# Editing a minibinder against dihydrofolate reductase

A leucine on a helix of dihydrofolate reductase lies at the heart of this binding site, with a methionine on one side of it in the sequence and a tryptophan on the other. The target enzyme comes from Gammaproteobacteria, and the binder is a helical miniprotein of 67 residues. Nothing here has been assayed: every structure and every effect on binding is a model's prediction.

Target sequence: MDISLIVALANERVIGKLGTIPWELSHDMLWFKYHTLNKPIIMGRKTFDSIGKKPLLNRFNIVLSRSLVQNRYASDLVFVSTPEEALWISAKICNYFISEVMVIGGAQIYDLFLPYVNHLYITYINMNVFGDVFFPSYREGEWNEIFTRSYCLFPFVNYTYCFKIFERCVKYYYNL

Starting binder: QSAIEYFEEIAEFNPEEIMEFIEELADEFGFPEEFKEMLKGLTDEEREELKEEFREMIEDLLEAAKR

In silico complex, binder last:
Amino acid sequence: MDISLIVALANERVIGKLGTIPWELSHDMLWFKYHTLNKPIIMGRKTFDSIGKKPLLNRFNIVLSRSLVQNRYASDLVFVSTPEEALWISAKICNYFISEVMVIGGAQIYDLFLPYVNHLYITYINMNVFGDVFFPSYREGEWNEIFTRSYCLFPFVNYTYCFKIFERCVKYYYNL
Amino acid sequence: QSAIEYFEEIAEFNPEEIMEFIEELADEFGFPEEFKEMLKGLTDEEREELKEEFREMIEDLLEAAKR
Repeated sequence: MDISLIVALANERVIGKLGTIPWELSHDMLWFKYHTLNKPIIMGRKTFDSIGKKPLLNRFNIVLSRSLVQNRYASDLVFVSTPEEALWISAKICNYFISEVMVIGGAQIYDLFLPYVNHLYITYINMNVFGDVFFPSYREGEWNEIFTRSYCLFPFVNYTYCFKIFERCVKYYYNL
Repeated sequence: QSAIEYFEEIAEFNPEEIMEFIEELADEFGFPEEFKEMLKGLTDEEREELKEEFREMIEDLLEAAKR
């Protein structure tokens, strides 16, 4: 099982929540769906609340919460209390066709899992956005860029998306 | 390989199908009204550029996946 992380960043590493900025919906949503579809996804309770307290369709939703959670029934949704439980369940979902778990945020969840992440799926948005939630710093010498593509945000002439995938140079190997 | 097959089908969409897919993405992520009004306000040229960029992105993603 490979542990990966997906995030959208404005200037100065301000975190965008699942394309919550309206002008980035088309391309960032495609990028997000492409890289998360049919995979286990790990999120915090605040992120789950921000998407309307319902699982993202065609993904295995894992919500990490330290507090007591009322039982919620859904075939593709589970609540866990520790990062170890989140990874253990992700590993049981993974198989020959599903070899990657995606950490989708928010900031506290990124902090918890970043040491174990081997791939970063980053959307860079060249925009100044007011925000107080930041993605952790990471050392550029520890990561290889393996994918990059830039798109203009049509019809928003002044904005660009840059989509990148980074691979960690010294990989972490998850064992059950 | 359902995710790759899913996007291979979308890469063959005609322009109207591409626009419907973009609207379905917006609905999935809960951005329905303001974004849809913006899409309705696009000129024919702006719509064609959006469709072309979207198709290019799908093709780039599929090409990278084949390596």

That leucine is the target's L30, and in the starting model the binder surrounds it with F7, F21, F54, M57 and I58. Charged pairs flank this oily core, with binder E28 meeting target K33 and R59, and binder D60 meeting target R149. Each mutant is built from the best design so far, called the baseline, and compared with it.

1. F to I at position 29 seems, in the model, to hurt binding. The phenylalanine, in the binder's second helix, rests against the target's M29, F32 and L56. With isoleucine, the model cannot place the binder reliably, so there are no new contacts to inspect. Being hydrophobic is apparently not enough here, and the baseline stays.

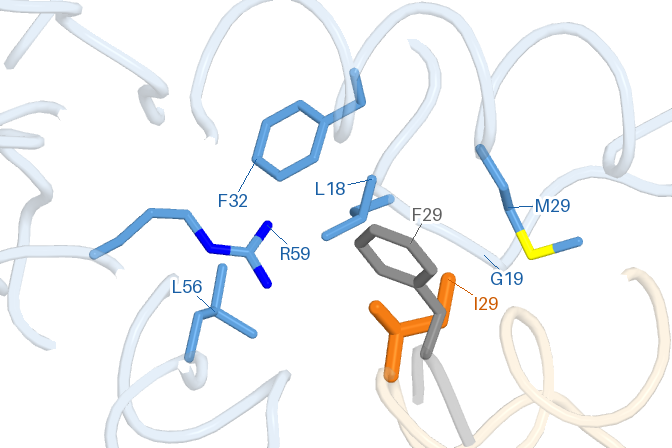
F to I at binder position 29, with the old side chain in gray, the new one in orange and target residues, including M29, F32 and L56, in blue. Each close-up shows one of several predicted models, with close polar atoms joined by dashes; the text goes by what most predictions agree on, which may be fewer bonds.

2. What F to L at position 29 does to predicted binding is weaken it. Leucine branches farther from the backbone than isoleucine, yet it too leaves the binder without a dependable position against the target's M29, F32 and L56. In the starting design, neither smaller side chain stands in for the ring.

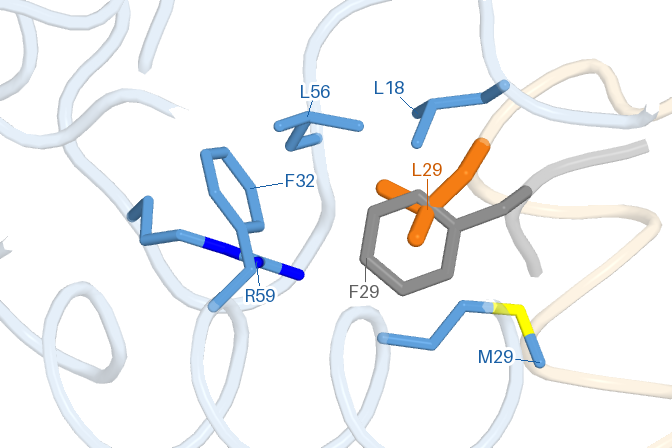
F to L at position 29, beside target L18, M29, F32 and L56.

3. For L to D at position 61, the computed verdict is a badly impaired binder. The leucine, in the fourth helix, nestles against the target's W31 and Y34 and makes a backbone hydrogen bond to Y34. The mutant's placement is uncertain, but the likely cost is trading an oily side chain for a charge that prefers water to aromatic rings.

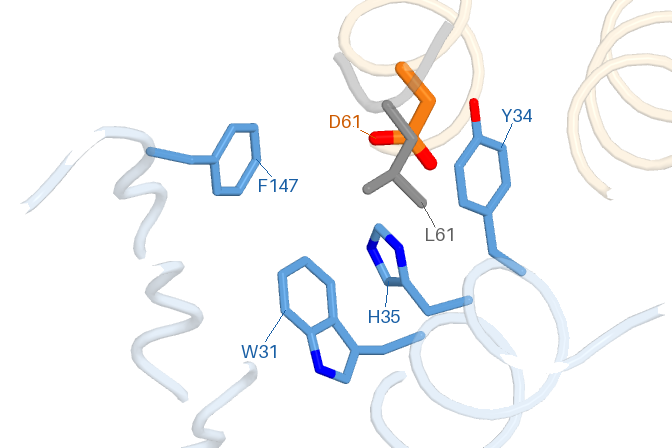
L to D at position 61, overlaid on the baseline's pose, with target W31, Y34 and F147.

4. Basically, L to F at position 25 pushes predicted binding steeply downward. This second-helix leucine lies against the target's M29 and K33, and the mutant yields no trustworthy complex. A rigid ring may simply be too bulky where the two helices meet.

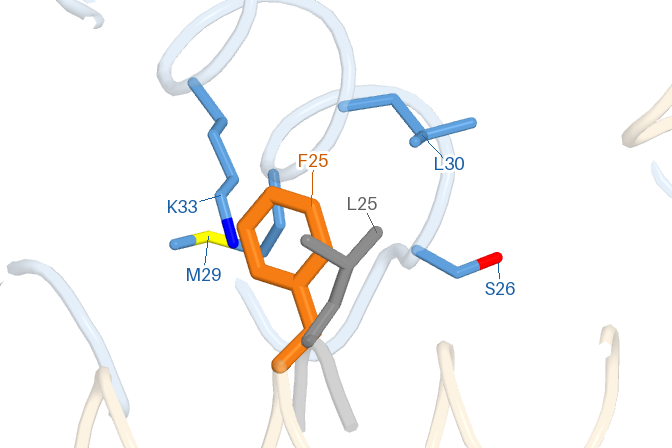
L to F at position 25, among target S26, M29, L30 and K33.

5. E to D at position 53 appears to harm modelled binding. The glutamate, in the fourth helix, only grazes the target's H27, C152 and F154. Aspartate keeps the charge on a chain one carbon shorter, yet the model loses confidence in where the binder sits. Such faint contacts do not explain the loss.

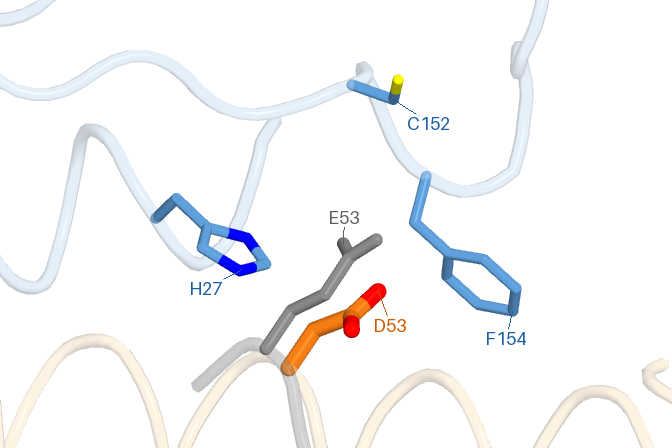
E to D at position 53, near target H27, C152 and F154.

6. F to W at position 31 leaves predicted binding about as it is. From a binder loop, the phenylalanine touches the target's G19 and L25, while the tryptophan keeps L25 and exchanges G19 for M29. It looks like an even trade, and the substitution is not kept.

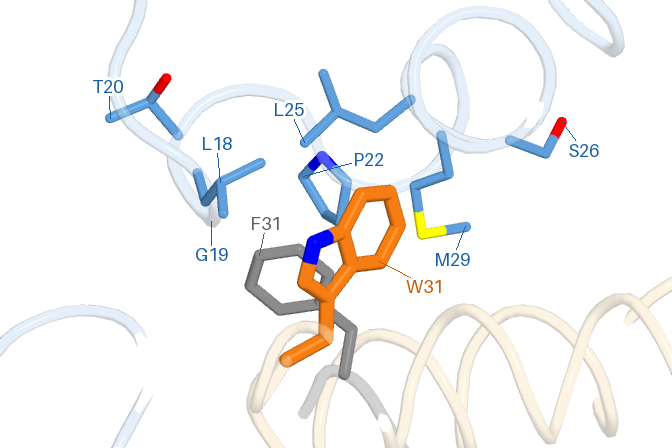
F to W at position 31, with target G19, L25 and M29.

7. The model's verdict on D to N at position 60 is a poorer binder. The fourth-helix aspartate forms a salt bridge with the target's R149 and a hydrogen bond to its Y151. Asparagine has a similar shape but no charge, which may be the problem, although the mutant's structure is too uncertain to confirm it. The starting design is still the baseline.

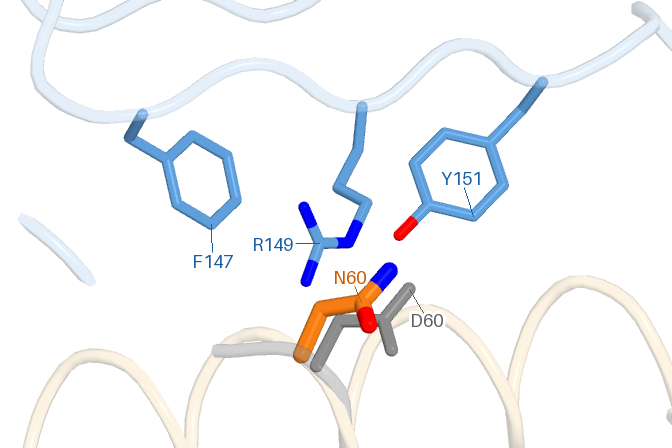
D to N at position 60, overlaid on the baseline's pose, with target F147, R149 and Y151.

8. In short, F to N at position 31 moves predicted binding upward. The asparagine gives up the ring's contact with target L25, but stays against G19 and hydrogen bonds to its backbone. Elsewhere, binder F35 reaches target S26 and binder L42 reaches target F156. Since a larger ring brings no gain, a small polar group may better suit the backbone of this target loop. N31 joins the baseline.

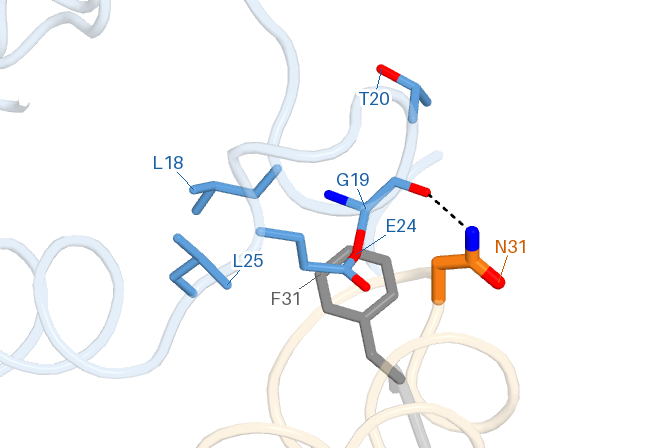
F to N at position 31, beside target G19, T20 and L25.

9. M to F at position 57 looks harmful to computed binding. In the fourth helix, both side chains touch the same target residues: H27, L30, W31, Y151 and F163. The contacts therefore offer no explanation, though a stiff ring could be more sensitive than flexible methionine to exactly how the binder sits. The baseline is unchanged.

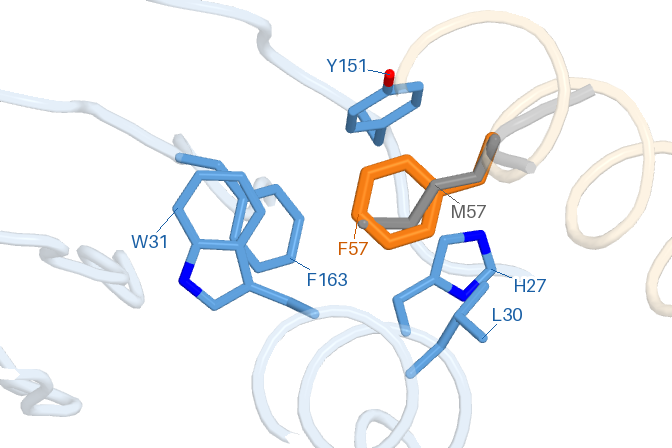
M to F at position 57, surrounded by target H27, L30, W31, Y151 and F163.

10. The predicted effect of Y to W at position 6 is to weaken binding. Either ring, projecting from the first helix, lies on the target's K33 and L37. Other contacts shift: binder F7 loses target K33, binder L42 moves from target F156 to P155, and binder M38 and E46 pick up target P155 and F154, respectively. The larger ring may nudge the whole binder into a less favorable seat, and Y6 stays.

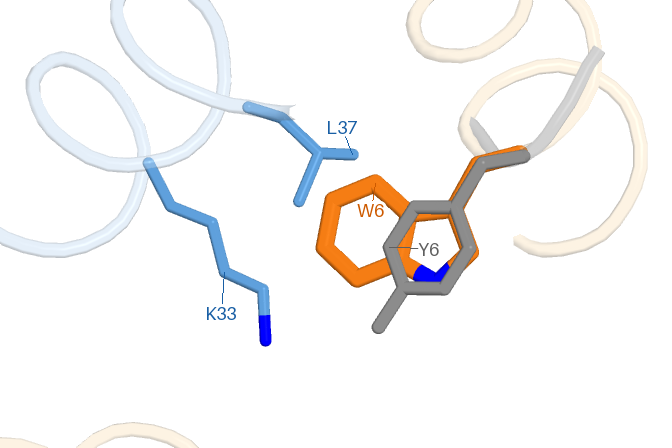
Y to W at position 6, against target K33 and L37.

11. This mutant combines F to V at position 7, I to T at position 58 and D to L at position 60, and the model judges it a much poorer binder. In the baseline, F7 covers the target's L30, K33 and Y34, I58 also touches L30, and D60 hydrogen bonds to target Y151. No reliable complex emerges for the mutant. Thinner packing and a lost hydrogen bond are plausible causes, but the blame cannot be assigned to any one substitution.

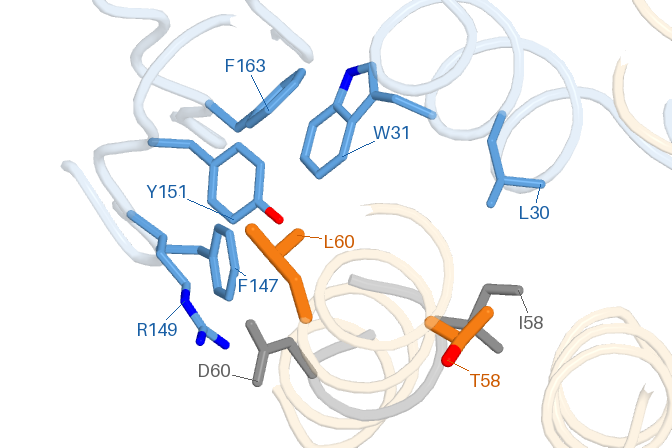
D to L at position 60 and I to T at position 58, with target L30, W31, R149 and Y151.

12. F to L at position 29, made on the current baseline, pushes predicted binding up. The phenylalanine here touches target L18, M29 and F32, and the leucine exchanges L18 for L56. Binder F35 gains target P22 and binder M38 gains target T20 and I21, while binder L42 leaves target F156. This sequence differs from mutant 2 only in having N31, so that nearby residue changes the value of the leucine, perhaps by letting the third helix settle against the target's loop. L29 is carried forward.

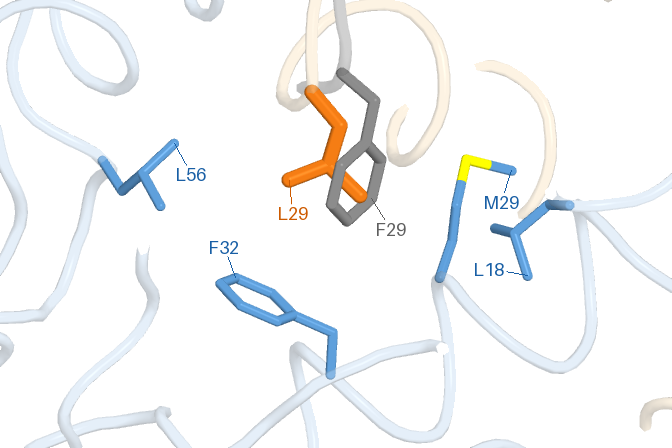
F to L at position 29, with target L18, M29, F32 and L56.

13. Together, I to V at position 4, F to L at position 7 and M to F at position 57 seem to help modelled binding. Position 4 still only brushes target Y34, L7 keeps Y34 but draws back from target L30 and K33, and F57 has the same partners as the methionine. Binder A3 and F21 gain packing on target Y34 and L30, respectively, and binder Y6 hydrogen bonds to K33. Meanwhile, binder F35, M38 and I58 lose their respective contacts with target S26, I21 and L30. A smaller residue at position 7 might make room for the ring that fares poorly in mutant 9, but position 29 has changed too, and no mutant isolates the cause. All three substitutions enter the baseline.

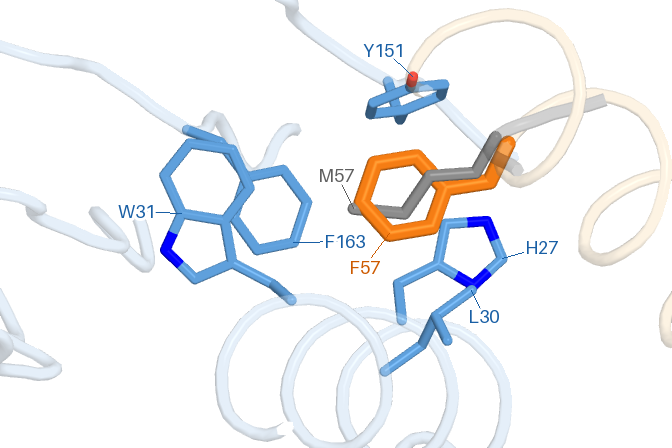
M to F at position 57, among target H27, L30, W31, Y151 and F163.

14. What E to D at position 53 does on this baseline is strengthen predicted binding. The glutamate now lies against target W23 and has a backbone hydrogen bond with target H27. Aspartate drops that bond, keeps the packing and hydrogen bonds to W23, while binder E46 loses touch with that tryptophan. In mutant 5 the glutamate being replaced is hardly engaged, so the shorter chain probably pays off only once W23 is within reach. D53 is kept.

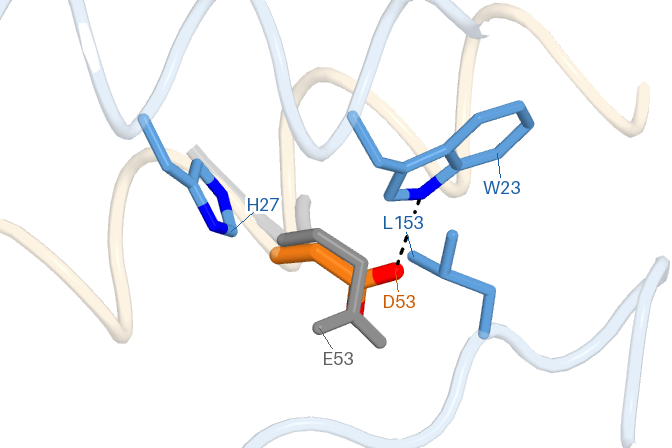
E to D at position 53, near target W23, H27 and L153.

15. For A to Y at position 3, the predicted verdict is a severely impaired binder. The first-helix alanine sits against target Y34, and the tyrosine extends to L37 as well. Binder E34 gains a salt bridge with target K17 and binder E46 returns to target W23, but binder F57 loses target W31. Bulk at the edge may tilt the binder and loosen its core, at a cost the added contacts do not repay. A3 stays.

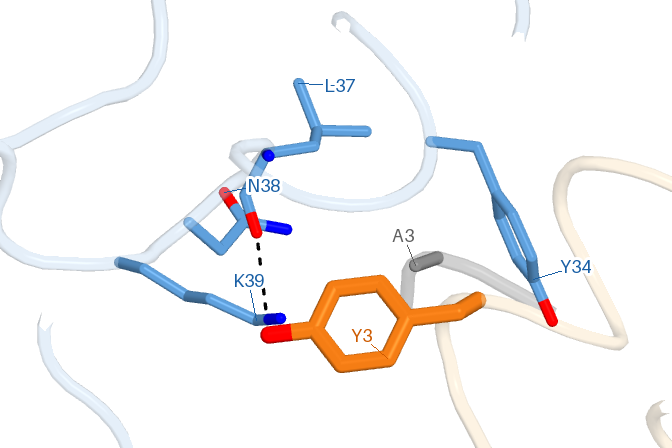
A to Y at position 3, beside target Y34, L37 and N38.

The best design overall is mutant 14, which is predicted to bind far better than the start and has a confidently modelled interface. It carries V4, L7, L29, N31, D53 and F57.

Final binder: QSAVEYLEEIAEFNPEEIMEFIEELADELGNPEEFKEMLKGLTDEEREELKEDFREFIEDLLEAAKR

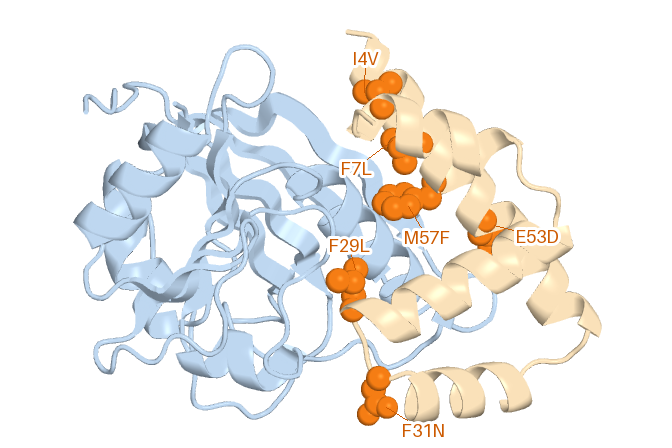
The final complex, with the target in pale blue, the binder in pale orange and the side chains that differ from the start as orange spheres.

Against this target, the predictions favor closely fitted hydrophobic cover for the helix bearing L30. In the final model, binder L7, F21, L25, F54, F57 and L61 all touch that leucine, with F57 and L61 also reaching target W31. Binder L29 lies against target M29, F32 and L56, while binder F35, M38, L42 and L50 line the target's stretch from T20 to L25.

Around that core, the predictions favor polar groups with specific partners: binder E28 with target K33 and R59, Y6 with target K33, D53 with target W23, and D60 with target Y151. Asparagine is preferred to a ring at binder position 31, although its bond to target G19 is not among the final contacts.

The model disfavors extra bulk at binder positions 3, 6 and 25, aspartate at 61, and asparagine in place of aspartate at 60. Its preferences at 29, 53 and 57 depend on the rest of the binder. L29, D53 and F57 each lower predicted binding when first tried, yet all belong to the best design, so a rejected substitution can deserve another look once its surroundings change.